# Editing a minibinder against an Rpn family protein from Heyndrickxia

The starting design was a 73-residue minibinder that laid two helices along a largely helical stretch of its target, an Rpn family recombination-promoting nuclease/putative transposase from Heyndrickxia.

Target sequence, possibly one domain of the protein: MNEQEVLDAIKEWENLSANRENKVLYEARLKFLRDQLANIRGEREEGLKEGIQKGIEEGRQKGIEEGVQIAIKKMLSKGTAPETIADMLDYPLEEIKKIQREIERGH

Starting design: SNELTDEQIARALSIFTVKLDRLNERVEEASDDLTFDELDRFKDEADQINSDQKEALEDLDAFEAYVEEFEAE

Predicted starting complex, target first:
Amino acid sequence: MNEQEVLDAIKEWENLSANRENKVLYEARLKFLRDQLANIRGEREEGLKEGIQKGIEEGRQKGIEEGVQIAIKKMLSKGTAPETIADMLDYPLEEIKKIQREIERGH
Amino acid sequence: SNELTDEQIARALSIFTVKLDRLNERVEEASDDLTFDELDRFKDEADQINSDQKEALEDLDAFEAYVEEFEAE
Repeated sequence: MNEQEVLDAIKEWENLSANRENKVLYEARLKFLRDQLANIRGEREEGLKEGIQKGIEEGRQKGIEEGVQIAIKKMLSKGTAPETIADMLDYPLEEIKKIQREIERGH
Repeated sequence: SNELTDEQIARALSIFTVKLDRLNERVEEASDDLTFDELDRFKDEADQINSDQKEALEDLDAFEAYVEEFEAE
């Protein structure tokens, strides 16, 4: 049962006539429907929160990688040797050389 | 000139990494209790950290402000 179906059921049940001789059954059904709505909303909320948290973590990793590439490109443009960059940034020399080749290939 | 030295560039990258690691730790420590509003604030903070680094890497005055702000924390 999706959220809209549960909402529609709640509205229908609340609009029942004053002929509610079985009050216990009426109240039990209403409680059941409201509990189902809370569960659906809770599961959706948890999924959206988890998605945002993962997005922040993935954005962090991407931001660090982009920052490192900007730094390497600036150091290379200033004439700093790849070996010196690797030591200063504690970054793999072969990755720096790949960036250097990409810059040269664009010529 | 207004260009950063290699040492200043490395320092800005180090500060950026520390700021993001601290933000991630705060998100992880709060993850069971986070509301959508708190998550949006964390995302906005991450976006600001990224913007600040880009500015700090391009301009010496921005770099000096970036370091000063970090050391005041």

At one end of the site, binder Asp6 and Ile9 sat against the target's Ala71, Lys74, Met75, Lys78, Thr80 and Met88. Binder Leu13, Phe16 and Leu20 continued along helix 1, covering the surface around target Gly63, Ile64 and Gly67, while binder Asp21 paired with target Arg60. From helix 2, Phe36 and Leu39 met target Lys49 and Ile52 at the other end.

All structures and binding outcomes here were computed predictions, not measurements.

## Round 1: L4I + L39I

Replacing both leucines with isoleucine gave a predicted loss. Binder Ile4, in the opening loop, kept the backbone hydrogen bond to target Lys78. Binder Ile39 retained target Lys49 and Ile52 and added Gln53 and Ile56, but the salt bridge from binder Glu58 to target Lys74 disappeared. The wider contact brought no net benefit, and neither edit could be blamed alone.

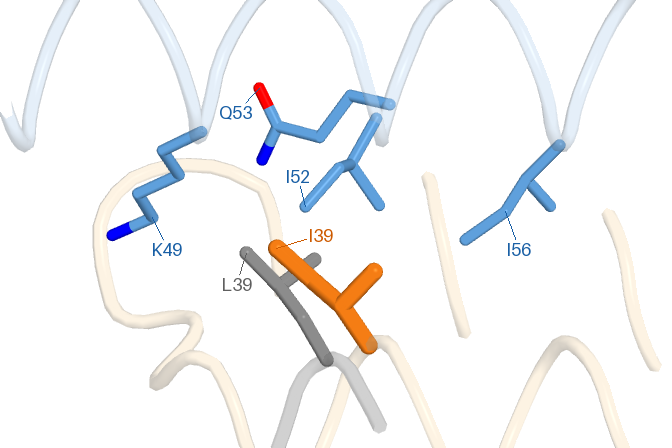
L39I, with the old side chain in gray, the new one in orange, and target Lys49, Ile52, Gln53 and Ile56 in blue. Here and below, any dashes link polar atoms that lie close in one sampled model; a bond that most other predictions lack is treated as absent in the text.

## Round 2: F36E

With F36E, predicted binding was essentially unchanged, and the edit was not kept. The binder's ring had rested on target Leu48, Lys49 and Ile52, whereas glutamate found no lasting partner. Binder Leu39 also let go of target Lys49. The aromatic packing at this end apparently contributed little.

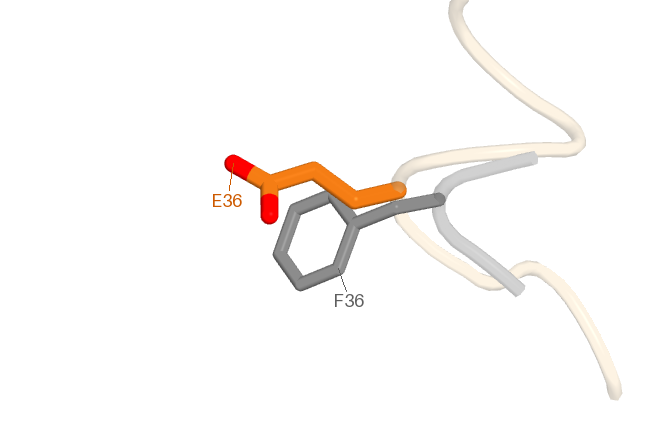
F36E, with the old binder overlaid on the new pose and no target residue near enough to draw.

## Round 3: L13H

L13H was predicted to impair binding. Histidine kept the leucine's contacts with target Val68 and Leu89 but not Gly67. Farther along helix 1, binder Leu20 and Asp21 both lost hold of target Arg60. A polar ring probably suited this nonpolar patch less well and may have shifted the helix.

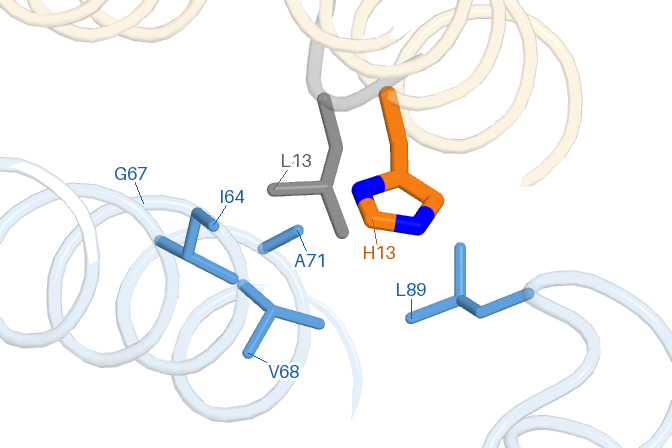
L13H among target Ile64, Gly67, Val68, Ala71 and Leu89.

## Round 4: D6N

D6N left predicted binding about the same and was not carried forward. Asparagine gave up the salt bridge to target Lys78 but still hydrogen-bonded to Thr80 and lay against Met75 and Met88. This suggested that the charge was dispensable when a similarly shaped polar group remained.

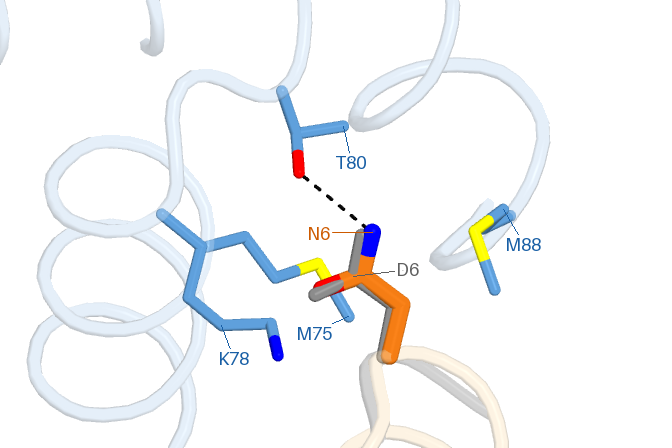
D6N beside target Met75, Lys78, Thr80 and Met88.

## Round 5: L39I + E58S

This pair made the design less likely to bind, by the model. Serine could not reproduce the salt bridge from binder Glu58 to target Lys74, but the binder's placement was too uncertain to assign new contacts. Both variants containing L39I had now fared worse, though neither tested it alone.

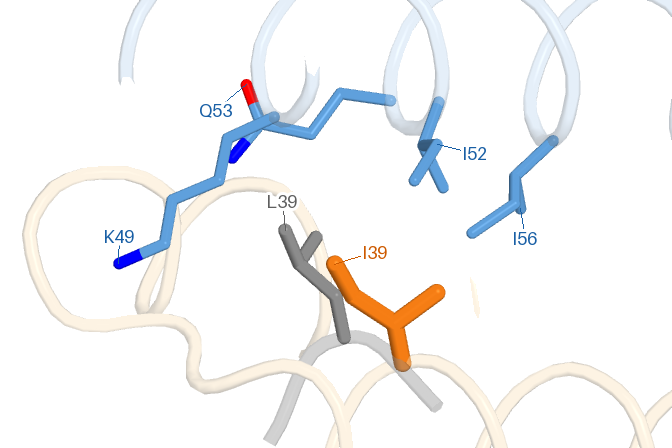
L39I with target Lys49, Ile52, Gln53 and Ile56.

## Round 6: F36Y + F42S

Together these edits produced a large predicted loss, and no reliable binding arrangement emerged. Binder Phe36 had covered target Leu48, Lys49 and Ile52, while binder Phe42 only grazed target Ile56. Since position 36 had tolerated glutamate, one possibility was that Phe42 supported the binder's own fold in a way serine could not. An effect of the tyrosine was not excluded.

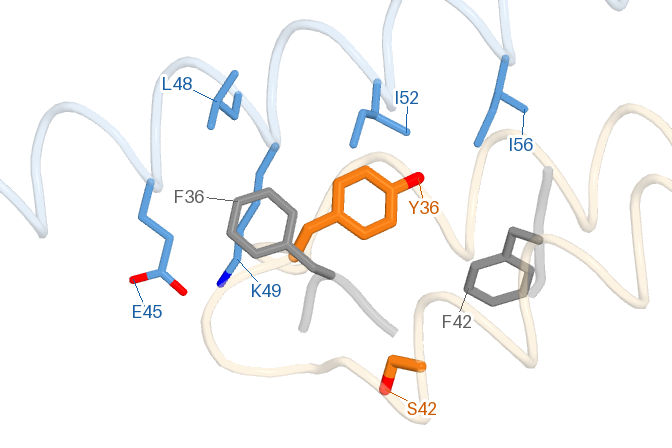
F36Y + F42S overlaid on the earlier pose, near target Glu45, Leu48, Lys49, Ile52 and Ile56.

## Round 7: A10I + L13V

Predicted binding was reduced by A10I + L13V. Binder Ile10 settled against target Met75, Met88 and Leu89, which alanine had hardly reached. Binder Val13, however, lost target Leu89 and only brushed Gly67, Val68 and Ala71. Shortening position 13 may have cost more than enlarging position 10 returned, and both new side chains were β-branched, a shape less favorable in helices.

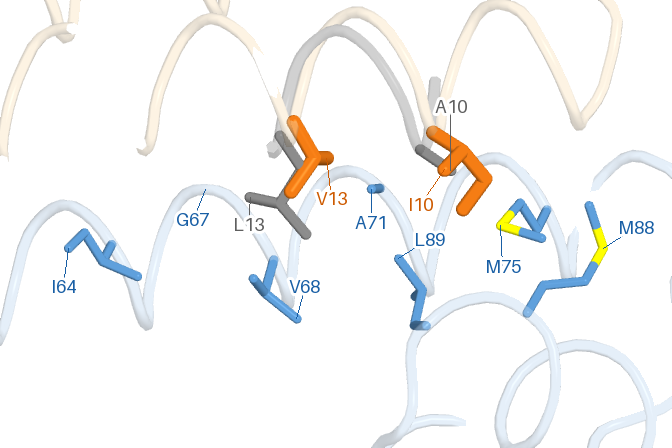
A10I + L13V facing target Ile64, Gly67, Val68, Ala71, Met75, Met88 and Leu89.

## Round 8: I9V + L13V

The double valine edit was predicted to destabilize the complex. Binder Ile9 had contacted target Ala71, Lys74 and Met75, one helical turn from binder Leu13. The variant could not be placed with confidence, so the explanation remained tentative: trimming both side chains probably left their shared hydrophobic patch underfilled.

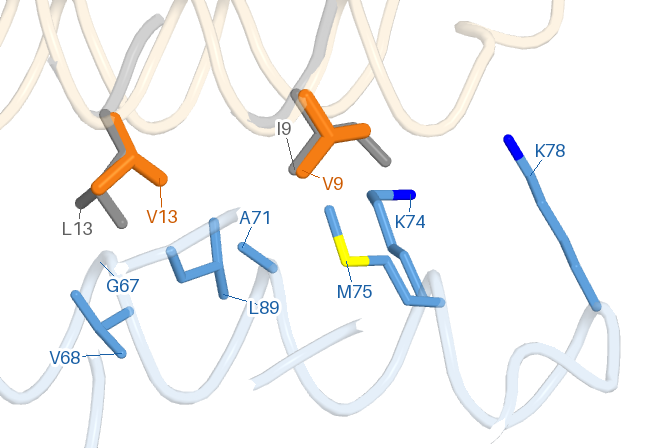
I9V + L13V with target Gly67, Val68, Ala71, Lys74, Met75, Lys78 and Leu89.

## Round 9: I9N + L20D

These polar replacements led to a predicted loss. Binder Asn9 held target Ala71 but lost Lys74 and Met75. Binder Asp20 formed a salt bridge with target Arg60 while giving up Ile64. The new charge pair seemingly did not repay the lost hydrophobic packing, although the cost could not be divided between the edits.

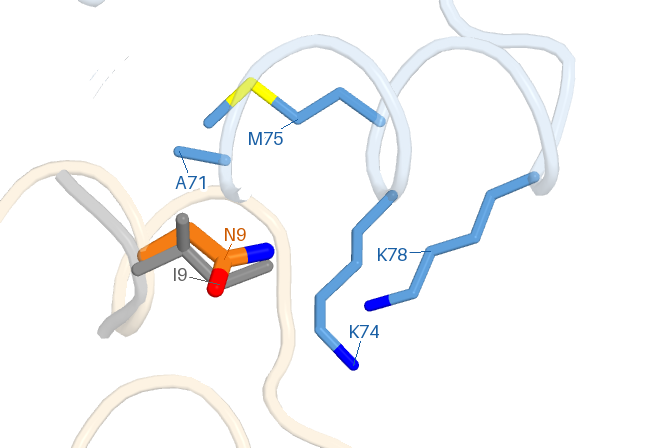
I9N near target Ala71, Lys74, Met75 and Lys78.

## Round 10: F16L

F16L brought a large predicted gain, and this variant became the working design. Phenylalanine had lain on target Gly63 and Ile64, whereas leucine sat over Gly67. Target Gly63 now met binder Leu20, and its backbone hydrogen-bonded to binder Asn50. Binder Ile9 also reached target Lys78.

Glycines leave a helix face flat and its backbone exposed, so the smaller leucine plausibly let both binder helices fit that face more closely. The gain came despite some lost contacts, including the salt bridge from binder Glu58 to target Lys74.

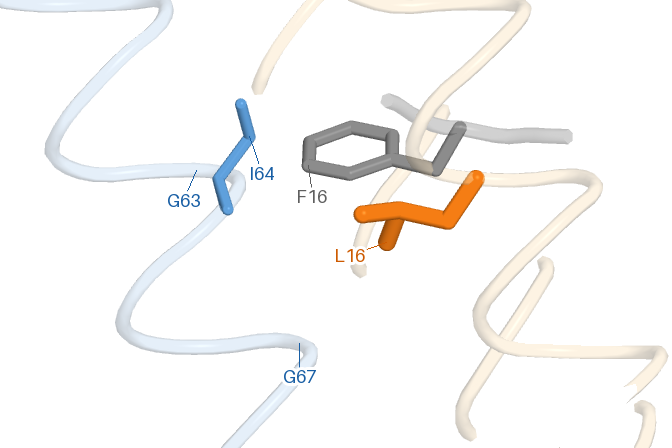
F16L against target Gly63, Ile64 and Gly67.

## Round 11: D6P

On the new working design, D6P was predicted to impair binding severely. Binder Asp6 had bonded to target Lys78 and Thr80, and the proline variant yielded no dependable pose. Because asparagine had been tolerated, lost charge was an unlikely explanation. Proline lacks both a polar side chain and a backbone NH, so it may have removed the bond to target Thr80 and disturbed the start of helix 1.

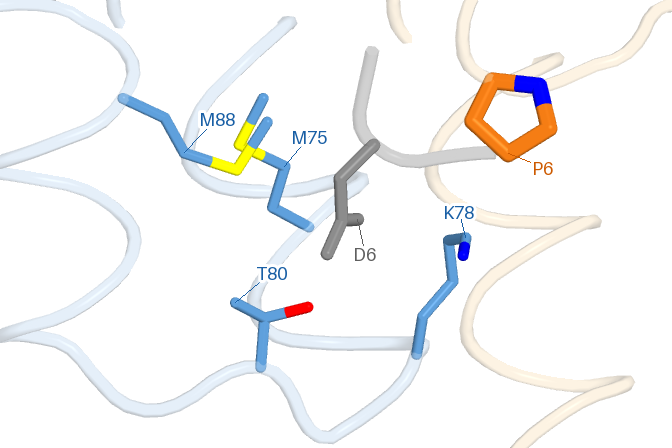
D6P superimposed on the earlier pose, with target Met75, Lys78, Thr80 and Met88.

## Round 12: N24Q

Lengthening binder Asn24 to glutamine reduced predicted binding. The side chain stayed against target Arg60 and additionally touched Glu57. These contacts did not explain the loss.

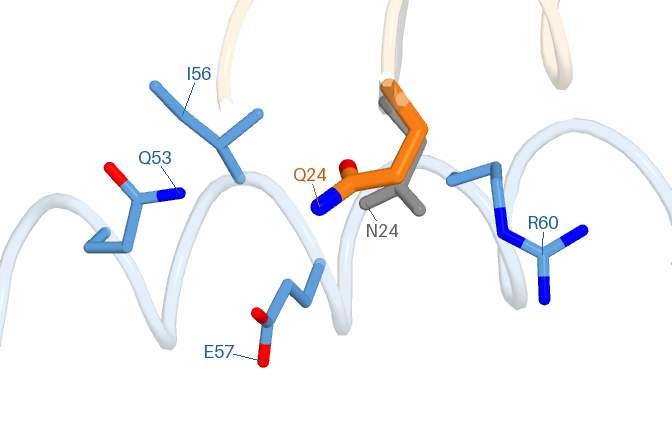
N24Q alongside target Gln53, Ile56, Glu57 and Arg60.

## Round 13: L34A

The model rated the L34A variant less likely to bind. In the working design, Leu34 in the binder's connecting loop leaned on target Ile52. Alanine lost that contact and made a backbone hydrogen bond to target Lys49, which binder Phe36 and Leu39 also touched again. Hydrophobic cover for target Ile52 appeared to be worth more than these additions.

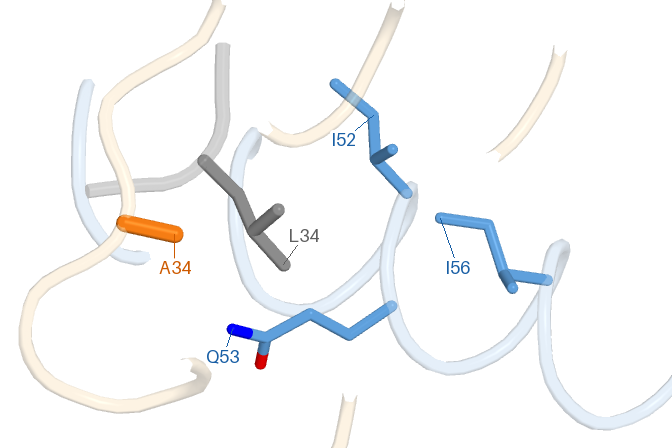
L34A near target Ile52, Gln53 and Ile56.

## Round 14: L34A + N50M

This combination was predicted to destabilize the complex greatly. Binder Ala34 behaved as before. Binder Met50 still lay against target Gly63 and Glu66 but lacked the asparagine's hydrogen bond to the Gly63 backbone. Binder Gln53 also left target Gly67, while binder Lys54 gained a salt bridge to target Glu66. The loss exceeded that of L34A alone, suggesting that the bond to the exposed backbone mattered, at least in this background.

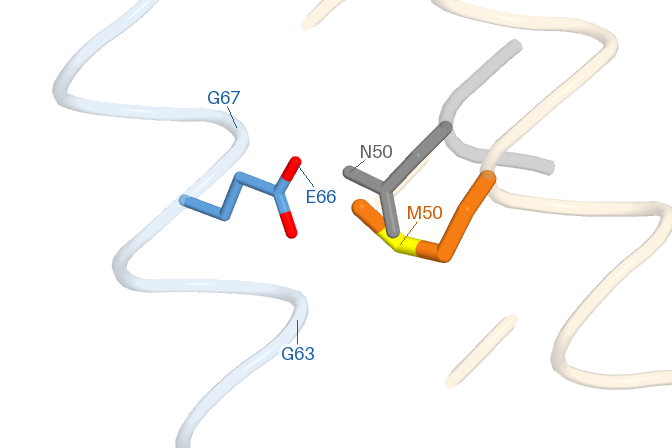
N50M beside target Gly63, Glu66 and Gly67.

## Round 15: V27A + S31L

V27A + S31L was predicted to improve binding, and both edits joined F16L in the working design. Binder Ala27 preserved the valine's contact with target Ile56. Binder Ser31 had had no consistent partner, but leucine reached target Ile52 and Gln53. Elsewhere, binder Asn24 gained target Ile56, and binder Gln53 gained target Ile70.

Leucine probably extended the hydrophobic face of helix 1, and the smaller alanine may have made room for it to settle. Neither edit was tested separately.

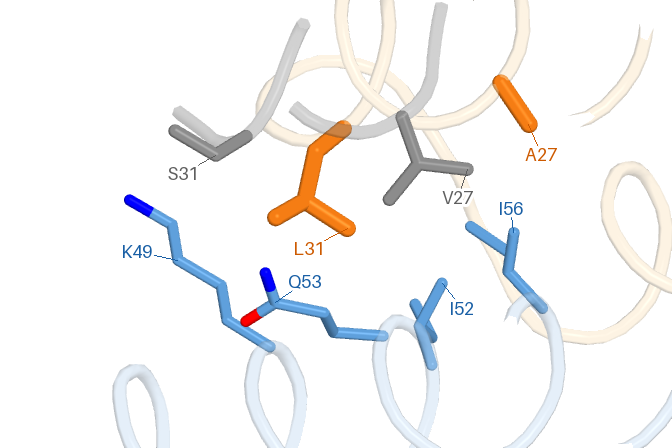
V27A + S31L facing target Lys49, Ile52, Gln53 and Ile56.

## Round 16: D21N

Predicted binding held about steady with D21N, which was not adopted. A hydrogen bond to target Arg60 replaced the salt bridge and apparently sufficed. Binder Leu34, Phe36 and Leu39 lost their respective contacts with target Ile52, Leu48 and Ile56 without an evident penalty.

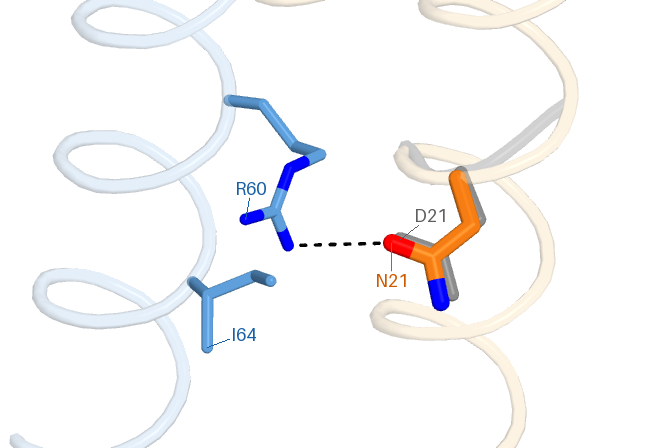
D21N with target Arg60 and Ile64.

## Round 17: N24Q

On the updated working design, N24Q left predicted binding essentially unchanged and was not kept. Glutamine stayed against target Ile56 and Arg60 but lost the asparagine's hydrogen bond to Glu57. Given the loss in round 12, its effect seemed to depend on the surrounding residues, with no advantage in either setting.

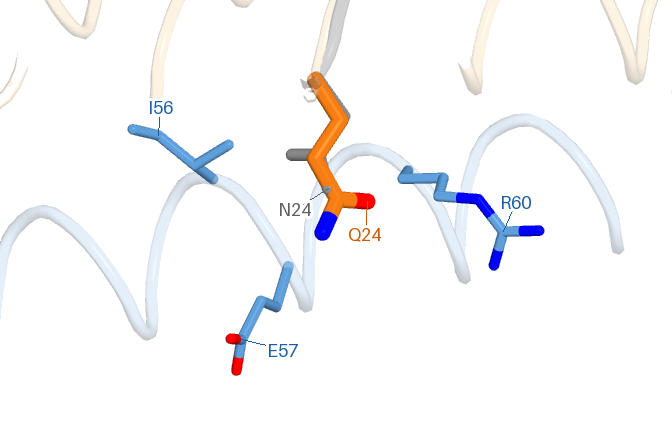
N24Q next to target Ile56, Glu57 and Arg60.

## Round 18: D40L

D40L made no clear difference to predicted binding, so the working design stayed as it was. Neither aspartate nor leucine at this helix 2 position engaged the target consistently, and the same peripheral contacts lapsed as in round 16. The added hydrophobic group presumably had no target surface to cover.

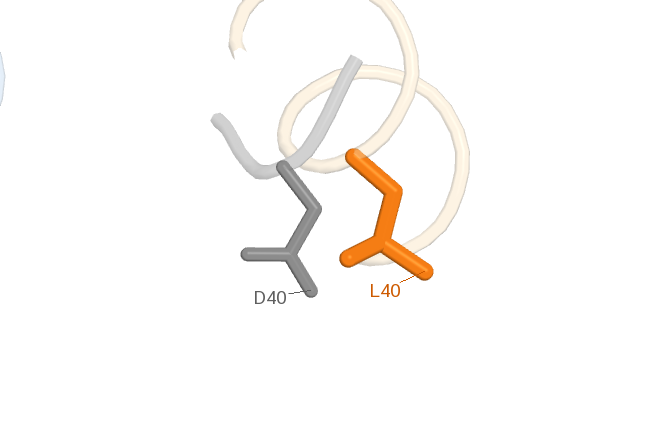
D40L, with no target residue close enough to show.

## Round 19: D6P + N24Q

Predicted binding was sharply reduced by this pair. No trustworthy pose was obtained, leaving the fate of the hydrogen bonds to target Thr80 and Glu57 unknown. Proline was the likelier cause, since D6P alone had given a large loss and N24Q alone had been neutral on this working design.

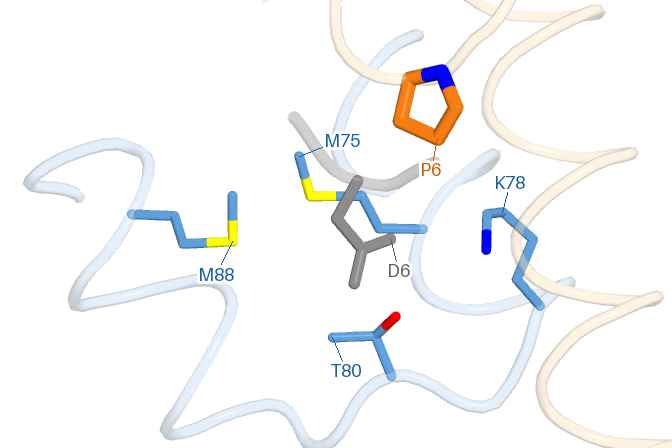
D6P overlaid on the earlier pose, beside target Met75, Lys78, Thr80 and Met88.

## Final design: F16L + V27A + S31L

The best design carried the edits from rounds 10 and 15. It showed a large predicted gain over the start, and its interface was modelled with confidence.

Final sequence: SNELTDEQIARALSILTVKLDRLNERAEEALDDLTFDELDRFKDEADQINSDQKEALEDLDAFEAYVEEFEAE

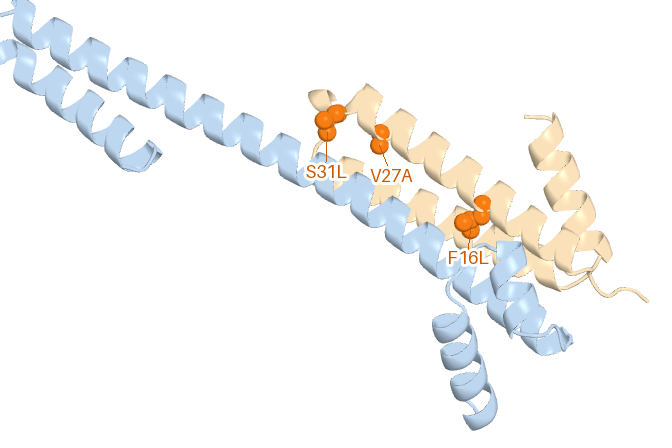
The final complex, with the target in pale blue, the binder in pale orange, and the side chains changed by F16L, V27A and S31L as orange spheres.

## What this target wants from a binder

The predictions favored a long hydrophobic stripe on helix 1, sized to the target's surface. Binder Ile9 and Leu13 covered the patch around target Val68, Ala71, Met75 and Leu89, and every variant that made either smaller or more polar fared worse. Over target Gly63 and Gly67, leucine at binder position 16 was strongly preferred to phenylalanine, with Leu20 alongside. Binder Ala27 and Leu31, favored as a pair, extended the stripe to target Ile56 and Ile52. In the binder's loop, leucine at position 34 was preferred to alanine.

Around that stripe, the predictions favored short hydrogen-bonding side chains: binder Asp6 toward target Thr80, Asp21 toward target Arg60, Asn24 toward target Glu57, and probably Asn50 toward the backbone of target Gly63. Asparagine served about as well at positions 6 and 21, so neither charge appeared essential by itself. Glutamate at position 36 and leucine at position 40 were tolerated without benefit.

The clearest thing to avoid, by the model, was proline at binder position 6. The combinations F36Y + F42S and L34A + N50M were also strongly disfavored. Extra contacts did not reliably improve predicted binding, and the largest gain came from a smaller side chain facing the target's glycines.